In a target loop built largely of small glycines and serines, one long, positively charged arginine stands out. It is the most distinctive feature of the surface studied here, and a binder must find a way to live beside it. The target is a nucleotidyltransferase family protein from Catalimonadaceae, and the sequence shown may be only one domain of it. Enzymes of this broad family transfer nucleotides onto other molecules. The binder is a nanobody, a single antibody domain that makes contact mainly through three loops, CDR1, CDR2 and CDR3.

Every structure and every binding outcome described here was computed, not measured.

Target sequence: MSAPEQNAIIILAAGSSSRMGQPKQLLPFEGKTLLQRAAEEALKANTAEVWVVLGCNAEKIRGSAEKLPVKIVINSDWASGMGSSIRTGVHAALKSNASLEGICIMLTDQPYVNAKHLEKLIRTHSSTYKPLIASEYKGILGVPAYFHHTYFSALLQLKADQGARKLILKNQQDVTGIAFPQGITDIDTPEDYHLLKRQHNFT

Starting nanobody: EVQLVESGGGLVQPGGSLRLSCAASGGTIRNYVMGWFRQAPGKEREFVAAIVTWDGETAYADSVKGRFTISADNSKNTAYLQMNSLKPEDTAVYYCAKYRDSFPDDWGQGTLVTVSS

Predicted complex (target, then binder):
């Protein structure tokens, strides 16, 4: 007997973009900001309520997402580390819907993450009943990753300087990896961003 | 490779002030976030303050708001923590950090601050 599917996707966009020198959430890519692209892909996954966690530069960044049907929460503690942003997002999602089956956590700086991959993460939990479904790229497990509600307490107990990958690596017996080689691409520096633009013009 | 060297720690009475410095070498603080963390004996390392070096946005832990001020001087490649109205619970080793996006990545060796009468 299957329960109604109620999931959330949390987009972590509270980071400072250290090394970029400007808010990377707002970098243009194919007519949209990186945040808009991530939010639109999460919305297309069509199985989840979408949350955006803002922090550093929140007022500057808010306008990029406010016209989309996403929910925004502000983490004023963003500088303490990624774990505070995860806790903020998980708390907000659970306050809005205490009956969530699971939560998928993703970033804005992996430009190739798409709705098809997000759907596969969520569906793999439904078909295998494994409580952690992680992306696998270049021999590592990471985000985007789906966390069944049995892991919500662990997410809420993350130390401020810990990310979701901490739980994935600590609990590998509960993890199913989904191959996603494009997940290795992330945008941290201006050089990364320029390379991304070139790779999309290979015709 | 960046190296971060903290200085300015020492023994101070409750109510006193200290200014910590974090000098960076082998890399710039320009276009980065710089932060201060502290670790008291028997406790985990905790966030104190951070500054976005290109636009001056700051963040502070609740326990230090109004007492501590973070600043950066890009021309001297140095971040500072001005600590006023010090309390015994501020006793800790203070670490400077240079962030990689959402989290601190490069760390200094630390400087001890002791607040004691």
């Amino acid at each position: 007997m299957s329960a109604p599917e109620q999931n959330a996707i949390i987009i972590l966009a509270a980071g400072s973009s250290s090394r970029m020198g400007q808010p990377k959430q707002l970098l243009p890519f194919e007519g949209k900001t990186l945040l808009q692209r991530a939010a639109e892909e999460a919305l297309k996954a069509n199985t989840a309520e979408v949350w955006v966690v803002l922090g550093c530069n929140a007022e500057k960044i808010r306008g990029s997402a406010e016209k989309l049907p996403v929910k925004i929460v502000i983490n004023s503690d963003w500088a303490s580390g990624m774990g505070s942003s995860i806790r903020t997002g998980v708390h907000a999602a659970l306050k809005s819907n205490a009956s969530l089956e699971g939560i998928c956590i993703m970033l804005t700086d992996q430009p190739y993450v798409n709705a098809k991959h997000l759907e596969k993460l969520i569906r793999t939990h439904s078909s295998t009943y494994k409580p952690l479904i992680a992306s696998e790229y270049k021999g590592i497990l990471g985000v985007p990753a789906y966390f069944h509600h049995t892991y919500f307490s662990a997410l809420l107990q993350l130390k401020a300087d810990q990310g979701a990958r901490k739980l994935i690596l600590k609990n590998q017996q509960d993890v199913t990896g989904i191959a996603f080689p494009q997940g290795i691409t992330d945008i941290d520096t201006p050089e990364d961003y320029h390379l991304l633009k070139r790779q999309h013009n290979f015709t | 490779e960046v190296q971060l060297v903290e200085s300015g720690g020492g023994l101070v009475q409750p109510g006193g002030s200290l200014r910590l410095s974090c000098a960076a070498s082998g890399g710039t603080i320009r276009n980065y976030v710089m932060g201060w963390f502290r670790q008291a004996p028997g406790k985990e390392r905790e966030f104190v303050a951070a500054i976005v070096t290109w636009d001056g946005e700051t963040a502070y832990a609740d326990s230090v708001k109004g007492r501590f001020t973070i600043s950066a001087d890009n021309s001297k490649n140095t971040a500072y923590l001005q600590m006023n109205s010090l309390k015994p619970e501020d006793t800790a080793v203070y670490y400077c950090a240079k962030y990689r996006d959402s989290f601190p990545d490069d760390w200094g060796q630390g400087t001890l601050v002791t607040v004691s009468s």

Numbering runs sequentially along each chain, not by an antibody scheme. The arginine is target Arg19, flanked by target Ser16, Ser17 and Ser18 on one side and Gly21 and Gln22 on the other. In the starting model, binder Tyr32 and Arg100 packed on Arg19, binder Asp101 formed a salt bridge with target Lys24, and binder Tyr99 lay on target Ala79. Each variant below changed the parent sequence, meaning the best design so far.

## Variant 1: Trp54Tyr

The binder bearing Trp54Tyr was predicted to underperform the parent sequence by a wide margin. Residue 54 sits in CDR2, where the tryptophan had packed on target Gly21 and Gln22. With tyrosine, the model found no placement it could trust, so there were no new contacts to compare and the contacts do not explain the drop. The parent sequence kept Trp54.

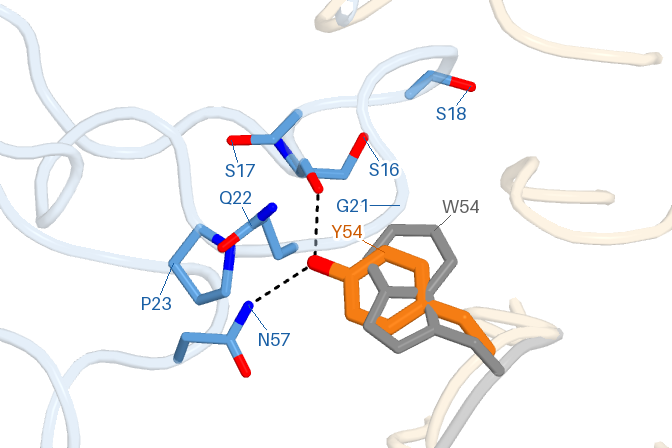
Close-up of the edit Trp54Tyr near target Ser16, Gly21 and Gln22, with the old side chain gray, the new one orange and the target's residues blue. Here and below, any dashes link polar atoms that lie close in one sampled model; the text counts only contacts that most of the models share.

## Variant 2: Trp54Gln

Binding was evaluated for Trp54Gln, which was predicted to hurt it badly. Glutamine is polar and has no aromatic ring to set against target Gly21 and Gln22, which may have mattered. Yet tyrosine had kept a ring and also fallen far short, and again no reliable pose emerged, so that reason stays tentative. Trp54 remained.

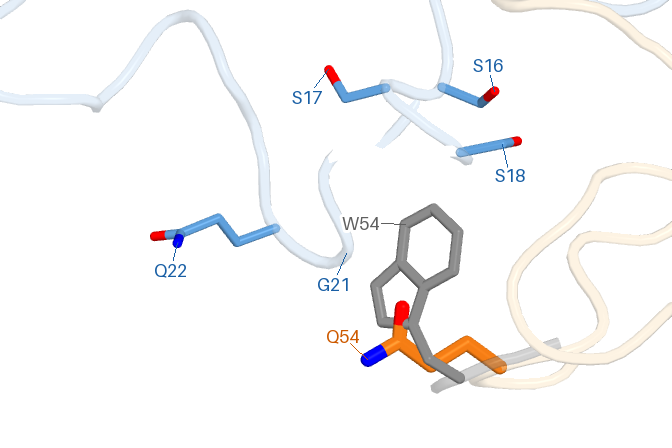
Close-up of the edit Trp54Gln near target Ser18, Gly21 and Gln22.

## Variant 3: Asp101Asn with Ser102Ala

It was through Asp101Asn and Ser102Ala, neighbors in CDR3, that the binder was modified, and its predicted affinity for the target fell. Asp101 had formed a salt bridge with target Lys24, and its backbone had hydrogen-bonded to target Ser16. Asn101 kept the backbone bond and gained a hydrogen bond with target Asp188, but the salt bridge was gone. Residue 102 touched the target only lightly before and after. Losing a negative charge beside Lys24 probably contributed, though the two edits were not tested apart. Neither was carried forward.

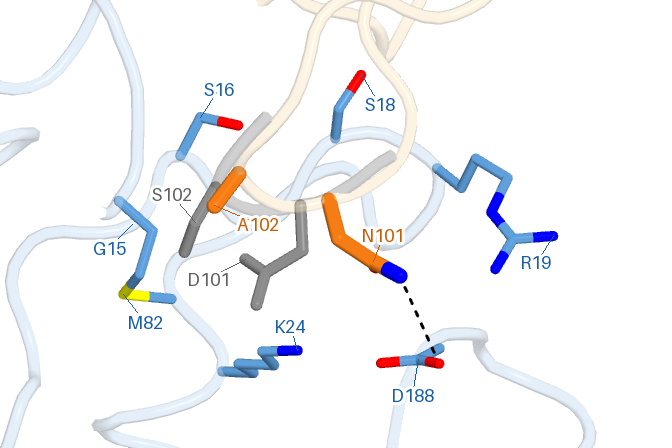
Close-up of the edits Asp101Asn and Ser102Ala near target Ser16, Lys24 and Asp188.

## Variant 4: Ser102Ile

The Ser102Ile form of the binder was predicted to grip the target far less tightly. The small serine had made only slight contact with target Gly15, Trp78, Gly81 and Met82. Isoleucine is bulkier and branched, and may not have been accommodated there, but the model gave no dependable pose to test that idea. Ser102 stayed in the parent sequence.

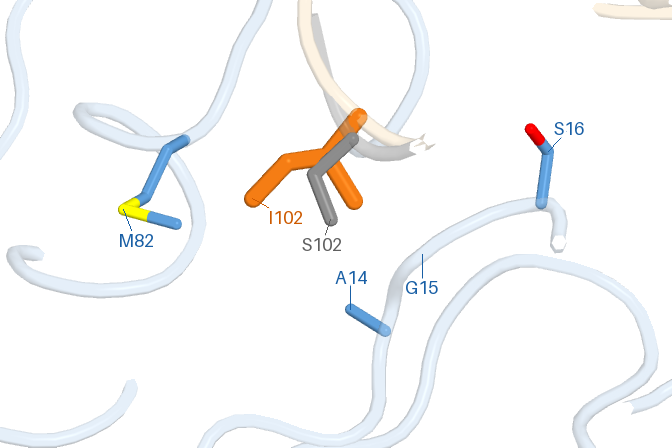
Close-up of the edit Ser102Ile near target Gly15, Ser16 and Met82.

## Variant 5: Val33Thr with Tyr99Val

In terms of predicted binding, Val33Thr plus Tyr99Val was a large step backward from the parent sequence. Val33, in CDR1, had packed on target Ser16 and Ser18, and its backbone had hydrogen-bonded to Ser18. Tyr99, in CDR3, had packed on target Ala79, with its side chain hydrogen-bonded to that residue's backbone. Valine has neither tyrosine's ring nor its hydroxyl, a plausible cost. Still, the pose was unreliable and the edits came together, so the blame could not be divided. Both original residues stayed.

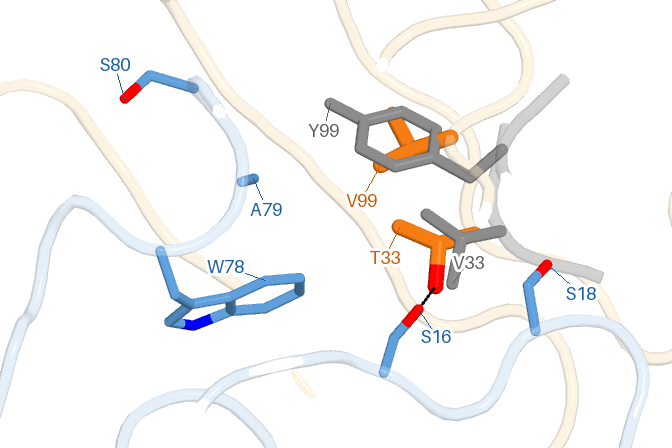
Close-up of the edits Val33Thr and Tyr99Val near target Ser16, Ser18 and Ala79.

## Variant 6: Val33Ala

The binder bearing Val33Ala was predicted to outperform the parent sequence by a wide margin. Ala33 gave up the packing on target Ser16 and Ser18 but kept the backbone hydrogen bond to Ser18. Elsewhere, binder Ser102 gained a backbone-to-backbone hydrogen bond with target Met82, and binder Phe103 now packed on Met82 and Asp161. A smaller side chain may have let the binder settle more closely against the serine loop. Ala33 entered the parent sequence.

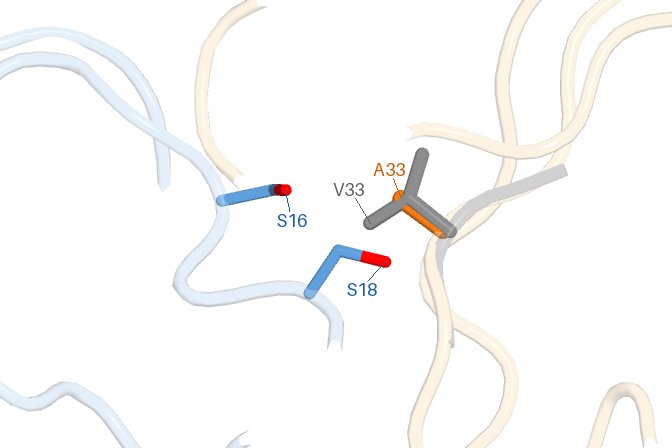
Close-up of the edit Val33Ala near target Ser16 and Ser18.

## Variant 7: Val52Ile, Ala59Ile and Phe103Tyr

Binding was evaluated for Val52Ile, Ala59Ile and Phe103Tyr together, which were predicted to hurt it severely. In CDR2, Ile52 packed on target Cys56 and Trp78, and Ile59 reached Ala79 as well as Trp78. In CDR3, Tyr103 held on to Met82 and Gly163 but lost Asp161 and Gln162. Binder Glu57 also lost its hydrogen bond to the backbone of target Asn57. All three edits added size, so crowding is one possible reason, but no single edit can be blamed. None was kept.

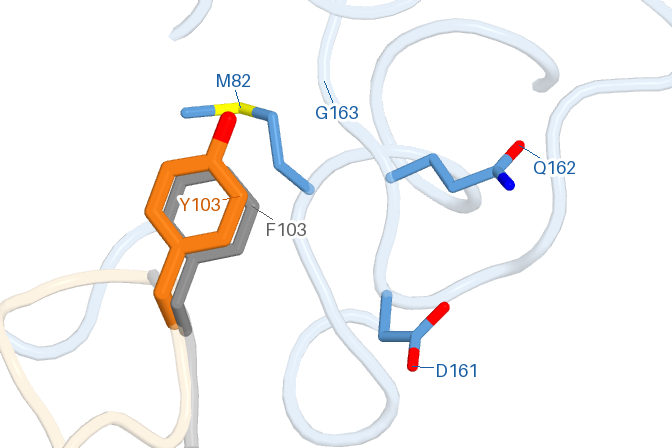
Close-up of the edit Phe103Tyr near target Met82, Asp161 and Gly163.

## Variant 8: Asp101Lys

It was through Asp101Lys that the binder was modified, and its predicted affinity fell. Lys101 formed new salt bridges with target Asp186 and Asp188. In exchange, the binder lost the salt bridge with Lys24 and the hydrogen bonds Asp101 had made to Ser16 and Ser17. A positive side chain near Lys24 is poorly matched in charge, which may be why the new salt bridges did not compensate. Asp101 remained.

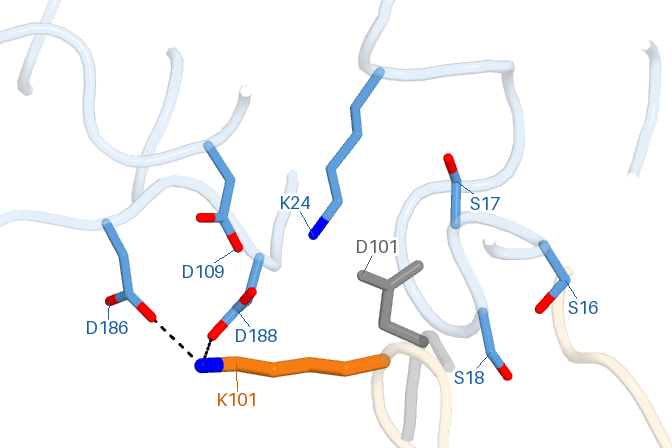
Close-up of the edit Asp101Lys near target Lys24, Asp186 and Asp188.

## Variant 9: Ser102Met

The Ser102Met form of the binder was predicted to grip the target about as tightly as the parent sequence. Met102 kept the backbone-to-backbone hydrogen bond with target Met82 and extended its packing to Leu12 and Gly15. Methionine's greasy side chain suits such neighbors, yet the added contact brought no clear predicted gain, and the contacts do not say why. The edit was not carried forward.

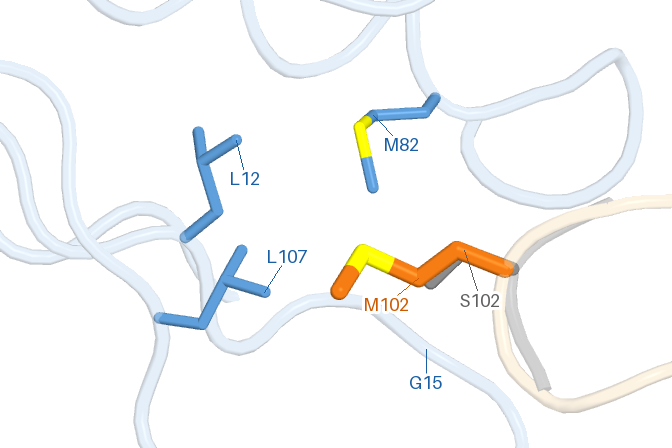
Close-up of the edit Ser102Met near target Leu12, Gly15 and Met82.

## Variant 10: Tyr99Gln

In terms of predicted binding, Tyr99Gln was a large step backward from the parent sequence. Tyr99 had packed on target Ala79 and hydrogen-bonded to its backbone. Glutamine can still form hydrogen bonds but has no aromatic ring, so the ring itself probably mattered. No trustworthy pose was available to confirm this. Tyr99 stayed.

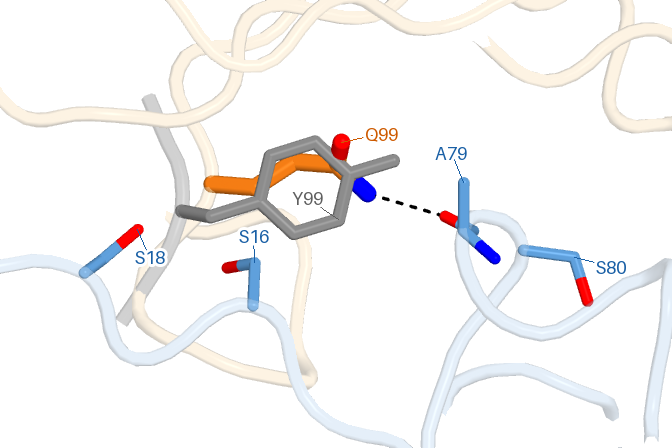
Close-up of the edit Tyr99Gln near target Ser18, Ala79 and Ser80.

## Variant 11: Trp54Tyr, now beside Ala33

The binder bearing Trp54Tyr was this time predicted to outperform the parent sequence. The edit was the same as in the first variant, but the parent sequence now carried Ala33. Tyr54 packed on target Gly21, Gln22 and Pro23, and its side chain hydrogen-bonded to the backbone of target Ser16, a bond tryptophan had not made. That polar contact is a likely source of the gain. Since Ala33 was the only difference between the two backgrounds, the value of Tyr54 appeared to depend on it. Tyr54 joined the parent sequence.

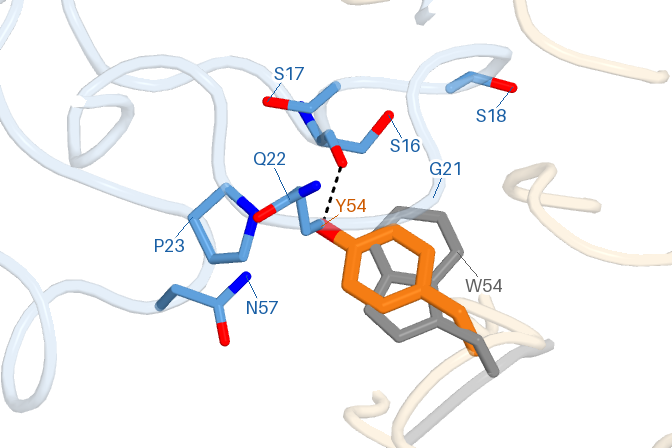
Close-up of the edit Trp54Tyr near target Ser16, Gln22 and Pro23.

## Variant 12: Asp55Ser with Ser102Met

Binding was evaluated for Asp55Ser with Ser102Met, which together were predicted to help it. In CDR2, Ser55 gave up a salt bridge with target Lys60 and only grazed Asn57. In CDR3, Met102 packed on target Leu12, Ala14, Gly15 and Met82, a mostly nonpolar set that suits its side chain. Tyr54 also gained a hydrogen bond with target Asn57. Ser102Met had made no clear difference alone in an earlier background, so the gain cannot be assigned to either edit. Both were carried forward.

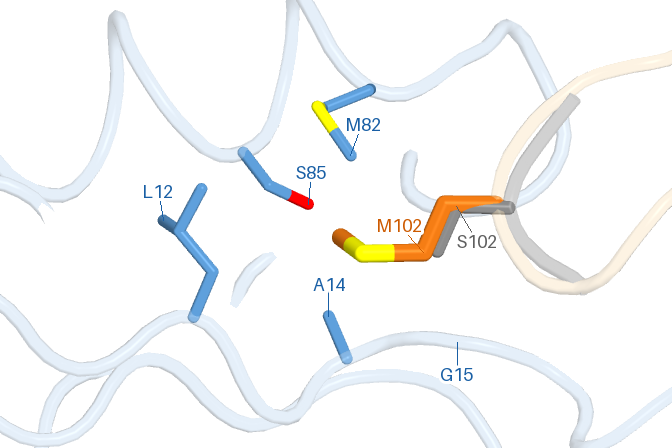
Close-up of the edit Ser102Met near target Leu12, Ala14 and Met82.

## Variant 13: Tyr54Ser

It was through Tyr54Ser that the binder was modified, and its predicted affinity fell steeply. Tyr54 had packed on target Gly21, Gln22 and Pro23 and hydrogen-bonded to Ser16 and Asn57. Ser54 made only faint contact with Gly21. Serine is probably too small to replace those contacts. Tyr54 was retained.

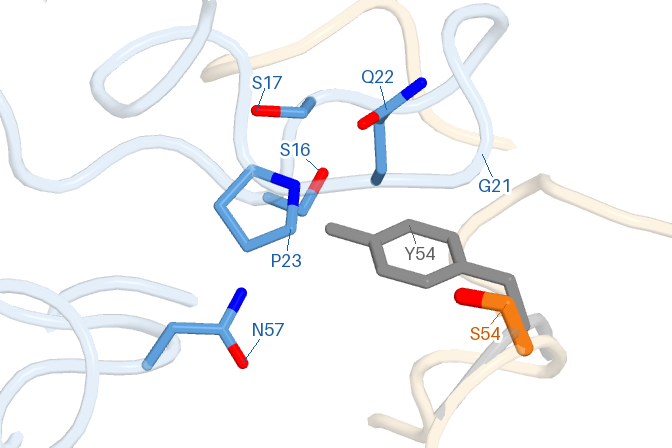
Close-up of the edit Tyr54Ser near target Ser16, Gln22 and Asn57.

## Variant 14: Tyr54Arg with Met102Val

The form of the binder with Tyr54Arg and Met102Val was predicted to grip the target far less tightly. Arginine put a positive charge where an aromatic ring had been, not far from target Arg19, and valine shortened the side chain that had reached Leu12 and Ala14. Losing Tyr54 had already proved costly by itself, so it may account for much of the drop. Valine's share is unknown, and no dependable pose was found. Neither edit was kept.

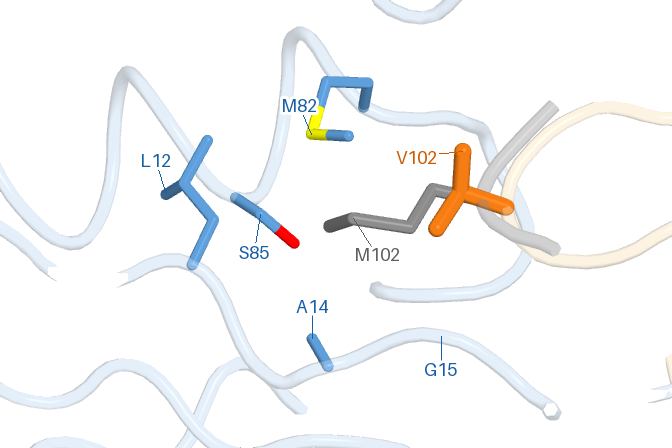
Close-up of the edit Met102Val near target Leu12, Gly15 and Met82.

## Variant 15: Tyr32Asp, Ser55Asn and Phe103Leu

In terms of predicted binding, Tyr32Asp, Ser55Asn and Phe103Leu together were an improvement over the parent sequence. In CDR1, Tyr32 had packed on target Ser18 and Arg19; Asp32 instead hydrogen-bonded with Ser18 and with the backbone of Arg19. In CDR2, Asn55 gained a hydrogen bond with target Asn57. In CDR3, Leu103 kept Met82 and Asp161, added Gly81, and let go of Gln162 and Gly163. A negative charge near Arg19 is a reasonable part of the explanation, but the three edits were not separated. All were carried forward.

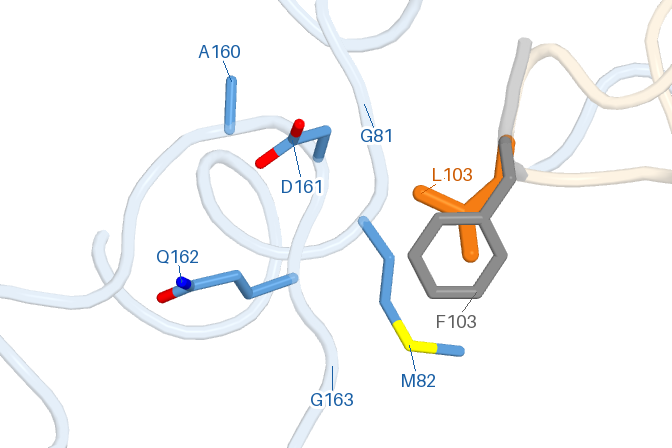
Close-up of the edit Phe103Leu near target Gly81, Met82 and Asp161.

## Variant 16: Asp32Asn with Val52Ile

The binder bearing Asp32Asn and Val52Ile was predicted to underperform the parent sequence. Asn32 kept the hydrogen bonds with target Ser18 and Arg19, while Ile52 widened its packing from Trp78 to Ser16 and Cys56 as well. The listed contacts therefore looked nearly intact, apart from Glu57 losing its packing on Cys56. What Asn32 lacked was the negative charge near Arg19, a plausible cause, although Ile52 may have contributed. Asp32 and Val52 stayed.

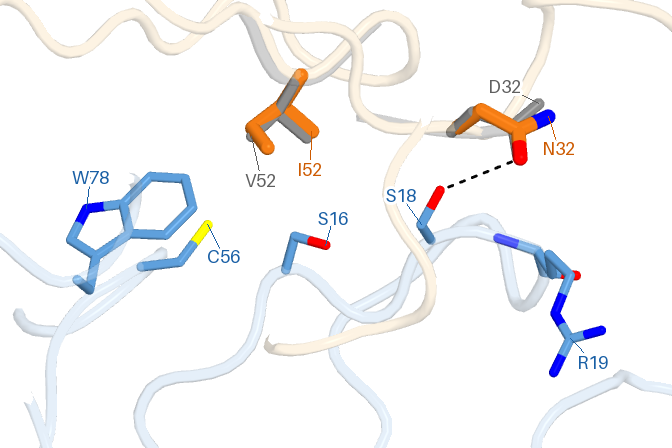
Close-up of the edits Asp32Asn and Val52Ile near target Ser18, Arg19 and Trp78.

## The overall best

The best design was the parent sequence left standing after the last variant. It carried Tyr32Asp, Val33Ala, Trp54Tyr, Asp55Asn, Ser102Met and Phe103Leu, and was predicted to bind far better than the starting nanobody.

Best nanobody: EVQLVESGGGLVQPGGSLRLSCAASGGTIRNDAMGWFRQAPGKEREFVAAIVTYNGETAYADSVKGRFTISADNSKNTAYLQMNSLKPEDTAVYYCAKYRDMLPDDWGQGTLVTVSS

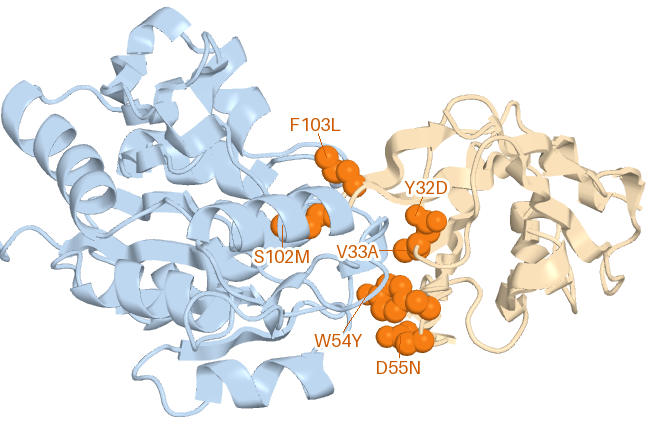
The whole final complex, with the target pale blue, the binder pale orange and the side chains that differ from the start shown as orange spheres.

## What this target wants from a binder

Against the serine loop, the predictions favored a small residue at binder position 33: alanine gave the clearest single gain. At position 54 they favored tyrosine once Ala33 was present, with both packing and hydrogen bonds; serine failed there alone, and arginine failed alongside another edit. Position 99 called for tyrosine, since glutamine failed alone and valine failed in a pair.

Charge deserved equal care. Asp101 paired with target Lys24, and lysine in its place was predicted to be worse; asparagine was too, though paired with Ser102Ala. Near target Arg19, acidic residues looked suitable: the final model placed Asp105 and Asp106 in salt bridges with it, and Asp32 beside it, though Asp32 was only ever tested in company. Binder Arg100 and Glu44 paired with target Asp188 and Lys159, but neither was varied.

At position 102, near target Leu12 and Met82, flexible methionine was tolerated and formed part of a better design, whereas isoleucine failed. Leucine at 103 and asparagine at 55 also arrived within a successful group, so their individual worth remains open. The predictions gave no support for enlarging positions 52 and 59, although those edits were never tested alone.